# Interface mutations in a minibinder against RidA

The target was the enamine deaminase RidA (YjgF/YER057c/UK114 family) from Actinomycetes.

Target sequence: MTQISESSGVQRGFSPPHLTFAGMSQSVRCGGLVLVSGQVALGDDGTVVSDDPRDQAEQCFANIESALSLAGARVSDVVKLVCYLTDASYFGAYSDARAKCLGDNSPAGTAVVVASLLDPAMLMEVEAWAVVPQPD

Starting binder sequence: SVEKFKTREEVIAFLRENIAGLRPKGGAIMAIMLLEKWIERLQASSGEEYEEVKREAVEYGERVARRLASQ

Computed backbone of the complex, before any changes:
């Protein structure tokens, strides 16, 4: 069940049933702001979909799009992305998937190389911020 | 598929088989954590809550089983 902020009527946290973890949401909405938890290349069975960085990047963005949709946002609403790579050589795969997903939308961005992610099979993690236009 | 499992113990055994199948493979840390949480919820629930948890747990476990079979 979606939790709603009592002061603003804003829904706060959203998760699909197969990605419900205690103590976190896949996306949170506060007014027009949507925050998407870092997405990794998990399929609907909760396992990493492939060892290919291109496949993983595409799955990360599919998961971002899904988390945005639950919060009433679209990829065109994305204003910021942060990408955590386990090797700099994966940046091209990330960049190609980003362009395919966002089209002409050109958000602020950070990409960094980190020592590891939570599972050694994860090659990248991508988090997003979105801003949804508010009705009058 | 849910009707295959008549008892709580049968559902839990199915999820534990999934965990055992996943453990030697890479990329399964999150899946194992989720399966363990489903087992805890099955053990702690009763009545309508149990039936809802069972339905969700079996659906998820069957996705994992299909992945394991496709390797």
């Amino acid at each position: 069940m979606t939790q709603i902020s009592e002061s603003s009527g804003v829904q706060r946290g959203f998760s699909p049933p197969h990605l419900t973890f205690a103590g976190m949401s896949q996306s949170v909405r506060c007014g027009g702001l949507v925050l998407v938890s870092g997405q990794v290349a998990l399929g609907d069975d909760g396992t990493v979909v492939s060892d290919d960085p291109r496949d993983q990047a595409e799955q990360c963005f599919a998961n971002i799009e899904s988390a945005l949709s639950l919060a009433g946002a679209r990829v065109s609403d994305v204003v910021k992305l942060v990408c955590y790579l386990t090797d700099a050589s994966y940046f091209g795969a990330y960049s190609d998937a980003r362009a395919k997903c966002l089209g002409d939308n050109s958000p602020a961005g950070t990409a960094v190389v980190v020592a590891s992610l939570l599972d050694p099979a994860m090659l990248m993690e991508v988090e997003a911020w979105a801003v949804v236009p508010q009705p009058d | 598929s849910v009707e295959k499992f008549k008892t709580r113990e049968e559902v839990i055994a199915f999820l534990r088989e999934n965990i055992a199948g996943l453990r030697p493979k890479g990329g399964a840390i999150m899946a194992i954590m989720l399966l363990e949480k489903w087992i805890e919820r099955l053990q702690a629930s009763s009545g309508e809550e149990y039936e809802e948890v069972k339905r969700e747990a079996v659906e998820y476990g069957e996705r994992v089983a299909r992945r394991l079979a496709s390797q």

All structures and binding changes reflect a computational assessment of each variant, and none was measured.

## The binder loop and neighboring helices

G27M, A31Q and Y60F, when placed together in the starting binder, shifted predicted binding unfavorably. In this first parent, loop residue G27 hydrogen-bonded through its backbone to target V48 and D119, and A31 in helix 2 made a backbone hydrogen bond with target G46. Y60 in helix 3 lay against target H18 and D45, bonding to the latter's backbone. The mutant could not be placed reliably on the target, and no single mutation could be blamed.

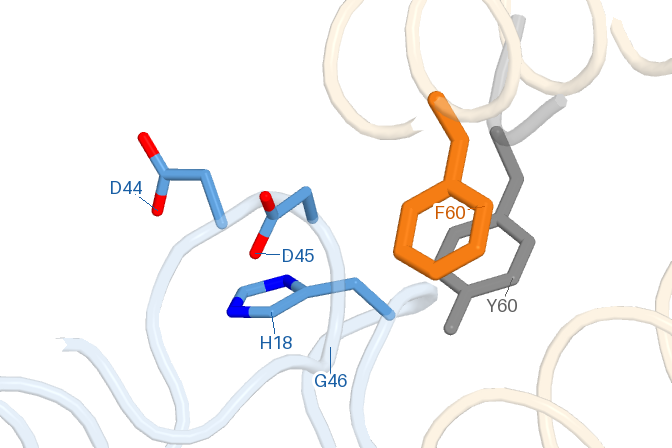
Y60F is shown with target H18, D44, D45 and G46, with the old side chain in gray, the new one in orange and target residues in blue. Each close-up shows one of several predicted models, with close polar atoms joined by dashes; the description keeps to bonds found in a majority of the models.

For this binder, combining L22H, G27M and L34F was predicted to hinder binding. In the parent, L22 in helix 1 grazed target T47, and L34 in helix 2 rested on target F21. The mutant's placement was again uncertain. Both mutants shared G27M, which cast suspicion on replacing the glycine without isolating its effect.

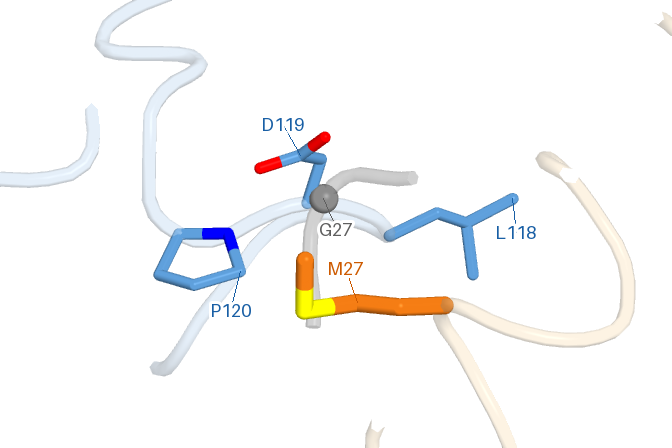
G27M is shown with target L118, D119 and P120, with the old binder superimposed on the new pose.

G26R was examined next, and the prediction was enhanced binding. The loop glycine had made only marginal contact with target A121. Arginine packed against that residue and formed a salt bridge with target D51, suggesting that its length and positive charge brought an unused acidic partner within reach. G26R was carried forward.

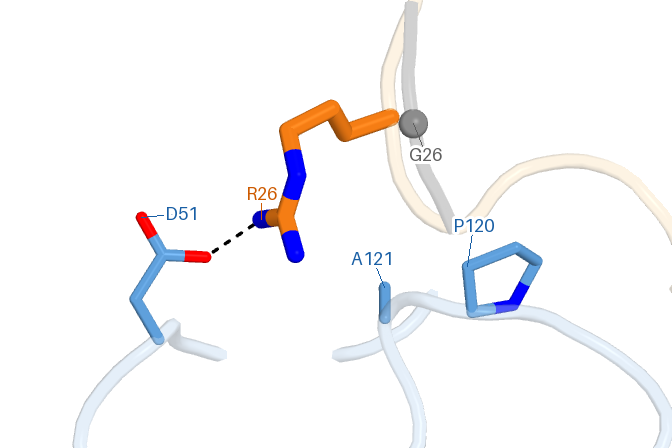
G26R is shown with target D51, P120 and A121.

## Contacts around target F21 and D119

The K37Q substitution enhanced predicted affinity for the target. The lysine, in helix 2, had no stable partner across the interface. Glutamine lay against target F21 and A22 and hydrogen-bonded to the target backbone at T20 and A22, although binder V64 lost contact with target D45. An uncharged side chain probably suited this largely nonpolar patch better, and the mutant became the parent.

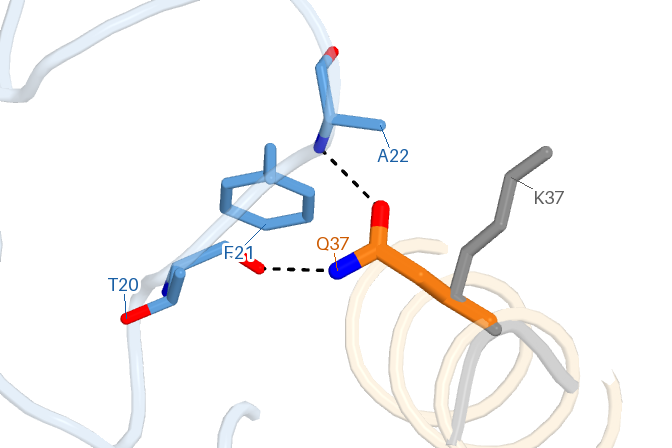
K37Q is shown with target T20, F21 and A22.

Introducing G27K and I29K into the parent shifted modelled binding unfavorably. K27 kept the backbone bond to target V48, packed against it and added a salt bridge to target D51. At position 29 in helix 2, the backbone bond to target D119 gave way to a bond to the backbone of target L118. Binder W38 and R41 gained contacts with target P17 and T20, respectively. However, binder A28 and Q37 lost their respective bonds to target D119 and T20, and binder R26 left target A121. The loss of backbone bonds to D119 may have outweighed the additions, and neither mutation was kept.

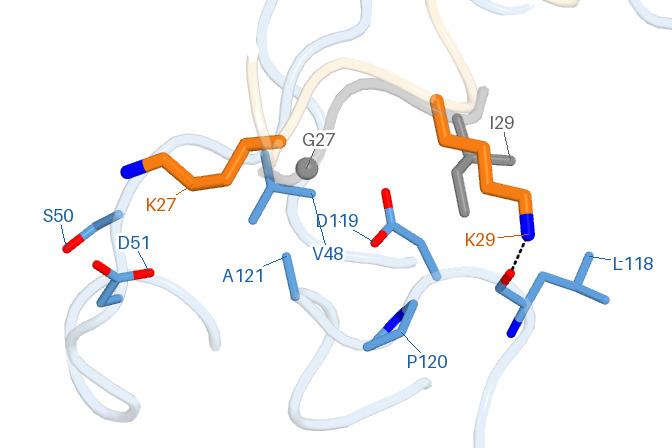
G27K and I29K are shown with target V48, S50, D51, L118, D119, P120 and A121.

In this binder, Q37M was predicted to be roughly binding-neutral. Methionine preserved the packing against target F21 and A22 but lacked the glutamine's hydrogen bonds. This implied that the earlier gain owed more to packing, or to removal of the lysine, than to those bonds. The parent retained Q37.

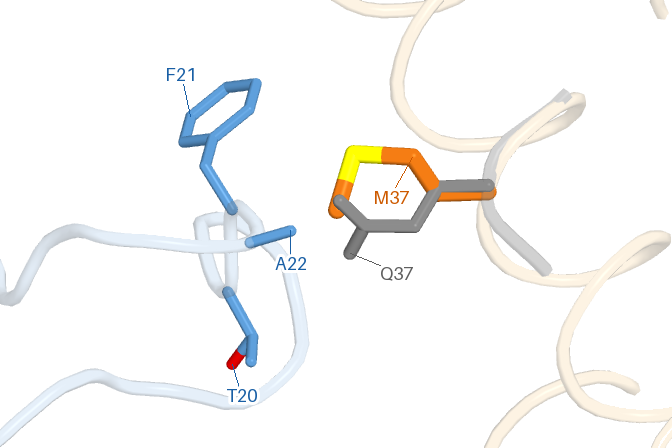
Q37M is shown with target T20, F21 and A22.

For the mutant carrying A28Q, M30V and R67E, the prediction was greatly reduced binding. In the parent's helix 2, the A28 backbone bonded to target D119, and M30 nestled among target F21, L42 and M122. R67 in helix 3 formed a salt bridge with target D45 and a hydrogen bond with target T47. No dependable model of the mutant complex emerged. Valine may have been too short for the hydrophobic cluster, and glutamate may have repelled D45, but the effects could not be separated. The parent was unchanged.

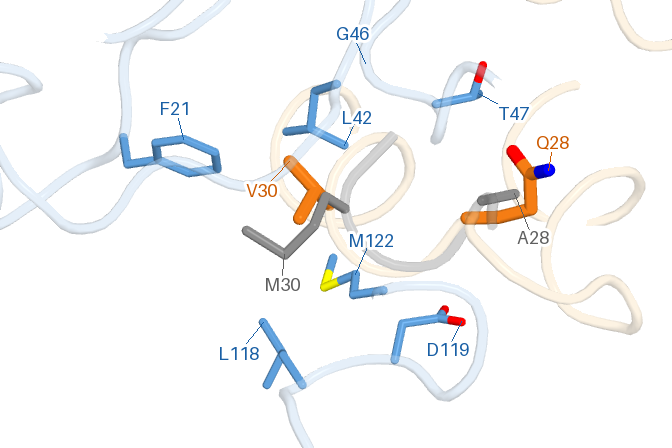
M30V and A28Q are shown with target F21, L42, G46, T47, L118, D119 and M122.

## The surface around target H18 and G46

The combined L34W, Q37L and Y60M substitutions enhanced computed affinity. Whereas L34 had touched only target F21, tryptophan also reached target H18, L19, L42, D45 and G46. L37 retained contact only with target F21, and M60 only with target D45, both without hydrogen bonds. Binder R63 gained a salt bridge to target D44 and joined binder V64 against target D45, while binder M30 lost contact with target F21. The broad indole ring may have contributed, but its effect was not isolated. All three mutations entered the parent.

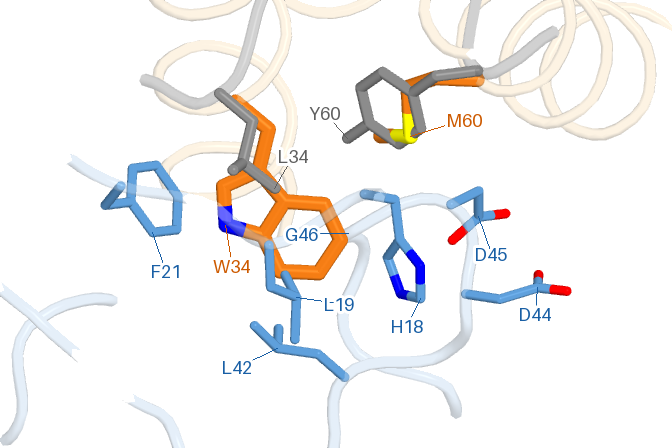
L34W and Y60M are shown with target H18, L19, F21, L42, D44, D45 and G46.

A31K, when placed in this parent, shifted predicted binding very unfavorably. Alanine had sat directly against target G46, with their backbones hydrogen-bonded. So close an approach probably left no room for a long, charged side chain, although the mutant's position was too uncertain to confirm a clash. A31 was retained.

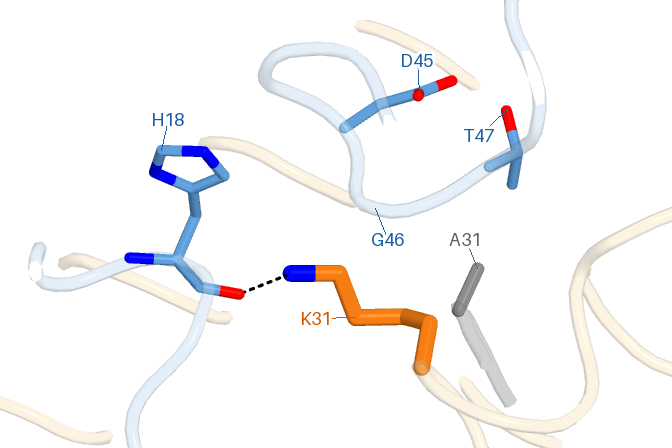
A31K is shown with target H18, D45, G46 and T47.

For this binder, W34L together with M60F was predicted to help binding. The restored L34 touched only target L19 and F21, but F60 extended beyond the methionine's contact with target D45 to cover target H18 and G46, which the tryptophan had vacated. Binder M30 also regained target F21. An aromatic ring thus seemed to serve this surface better from position 60, although the mutations were tested only as a pair. Both were carried forward.

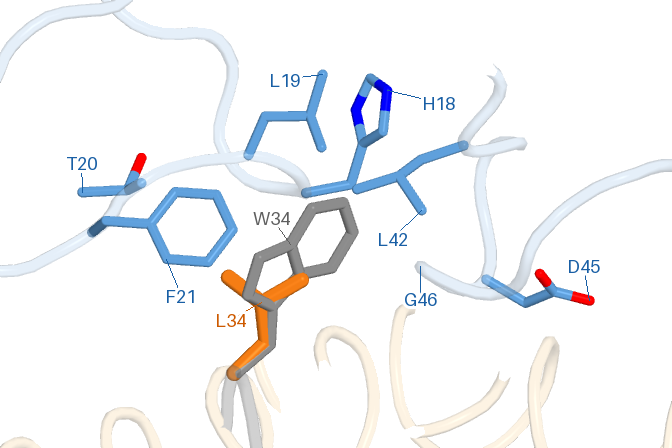
W34L is shown with target H18, L19, T20, F21, L42, D45 and G46.

## The rim and center of the interface

When E56H was examined, the prediction was essentially unchanged binding. Both side chains at this helix 3 position rested against target P17, so the contact apparently did not require a negative charge. Binder R63 lost its hydrogen bond to the backbone of target D44 at little evident cost. The parent kept E56.

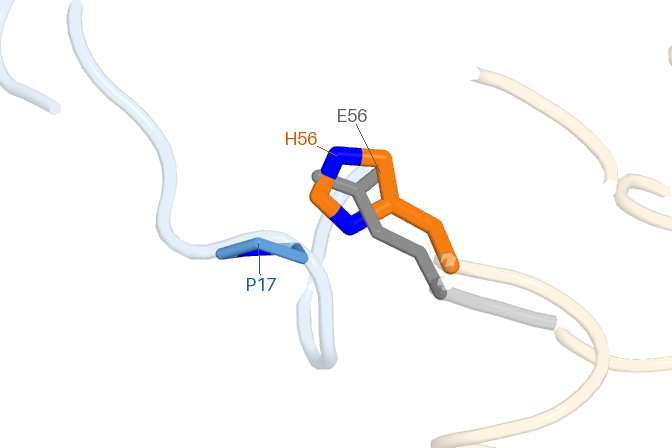
E56H is shown with target P17.

The paired G27W and A28N substitutions sharply reduced predicted affinity and were not kept. The parent's small residues had brought their backbones within hydrogen-bonding distance of target V48 and D119, respectively. Larger side chains may have disturbed this turn into helix 2, but the mutant gave no trustworthy binding geometry with which to check.

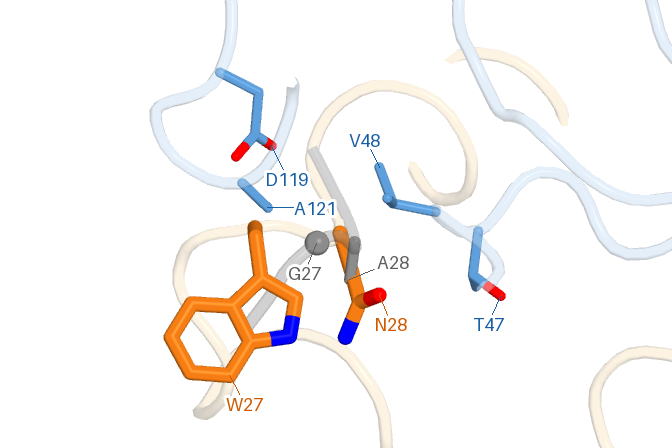
G27W and A28N are shown with target T47, V48, D119 and A121.

Placing M30R in the parent moved computed binding in an unfavorable direction. Arginine touched the same target residues as methionine (F21, L42 and M122), so the contacts alone did not explain the decline. A likely cause was the cost of drawing a charged group out of water into nonpolar surroundings. M30 was retained.

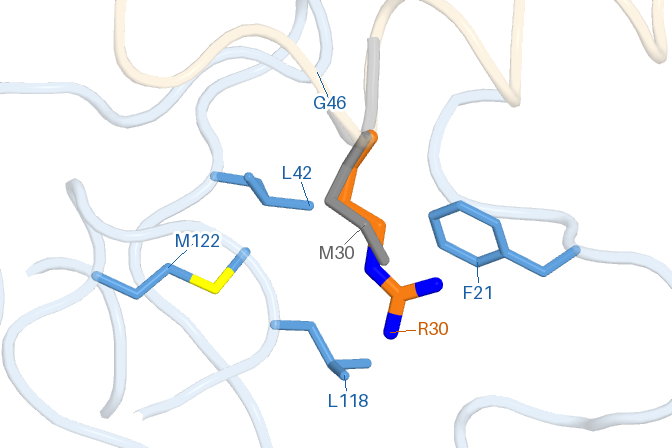
M30R is shown with target F21, L42, G46, L118 and M122.

For this binder, L22R was predicted to hinder binding severely. Leucine had only brushed target T47, and arginine found no lasting partner. Elsewhere, binder R26 lost its salt bridge to target D51, while binder G27 gained a backbone bond to target D119 and binder R67 packed against target T47. These changes did not clearly account for so large an effect, though leucine may have helped position the adjacent binder loop. The mutation was dropped.

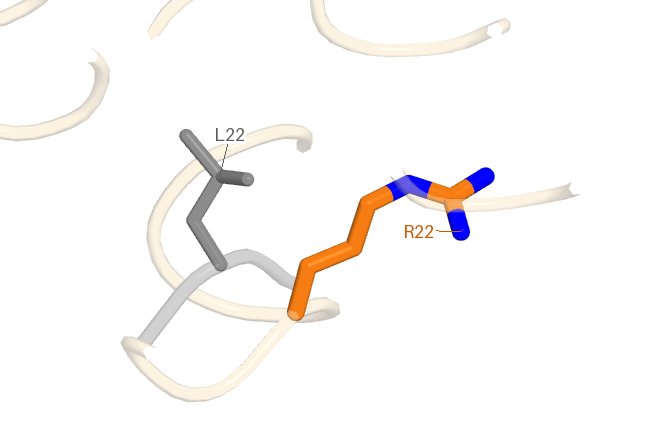
L22R is shown with the old binder superimposed on the new pose and no target residue near enough to be drawn.

M33S and L37P were examined together, and the prediction was little change in binding. In helix 2, S33 touched target F21, whereas methionine had made no consistent contact, and P37 kept target F21 while adding T20. Binder L22 settled against target T47, but binder A31 lost its backbone bond to target G46 and binder R67 its salt bridge to target D45. Gains and losses may have balanced, despite proline's tendency to distort helices. The parent was retained.

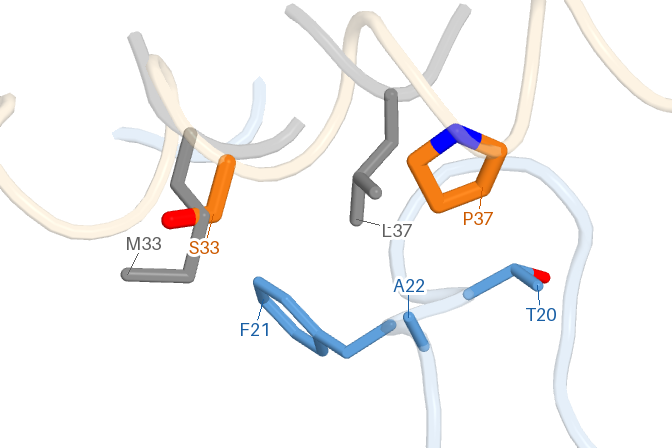
L37P and M33S are shown with target T20, F21 and A22.

The A28K substitution greatly reduced modelled affinity and was not adopted. Lysine preserved the backbone bond to target D119 and added contact with target T47, so the contacts offered no explanation. The result did agree with those of the mutants containing A28Q and A28N, suggesting a preference for a small residue here.

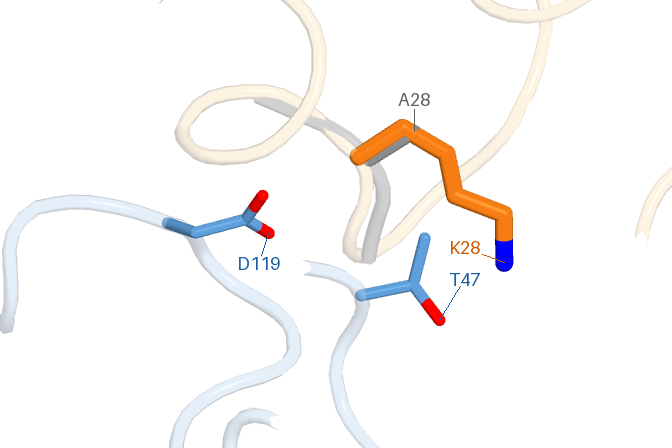
A28K is shown with target T47 and D119.

## The complete interface

The best design overall was the parent produced by W34L and M60F. It differed from the starting binder by G26R, K37L and Y60F, and ranked far above it in predicted binding.

Final binder sequence: SVEKFKTREEVIAFLRENIAGLRPKRGAIMAIMLLELWIERLQASSGEEYEEVKREAVEFGERVARRLASQ

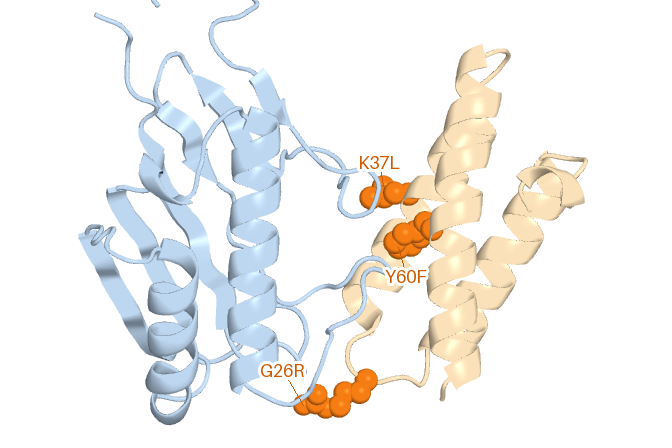
The final complex is shown with the target in pale blue, the binder in pale orange and the side chains that differ from the start as orange spheres.

The predictions favored a binder whose backbone fitted closely against the target's loops, with G27 bonding to target V48, A28 and I29 to target D119, and A31 to target G46. Around this anchor they favored nonpolar packing: M30 among target F21, L42 and M122, L34 against target L19 and F21, an uncharged residue at position 37 beside target F21, and F60 over target H18, D45 and G46. Positive charge was favored at binder position 26, opposite target D51, and the best design also kept R63 and R67 beside target D44 and D45.

The predictions argued against lysine at binder positions 28 and 31, arginine in the hydrophobic site at position 30, and arginine in place of L22, despite that leucine's slight contact with the target. Every mutant that replaced G27 also fared worse, though always with other mutations present. Overall, they favored small residues where the backbones met, hydrophobic side chains around target F21, and arginines facing acidic target residues.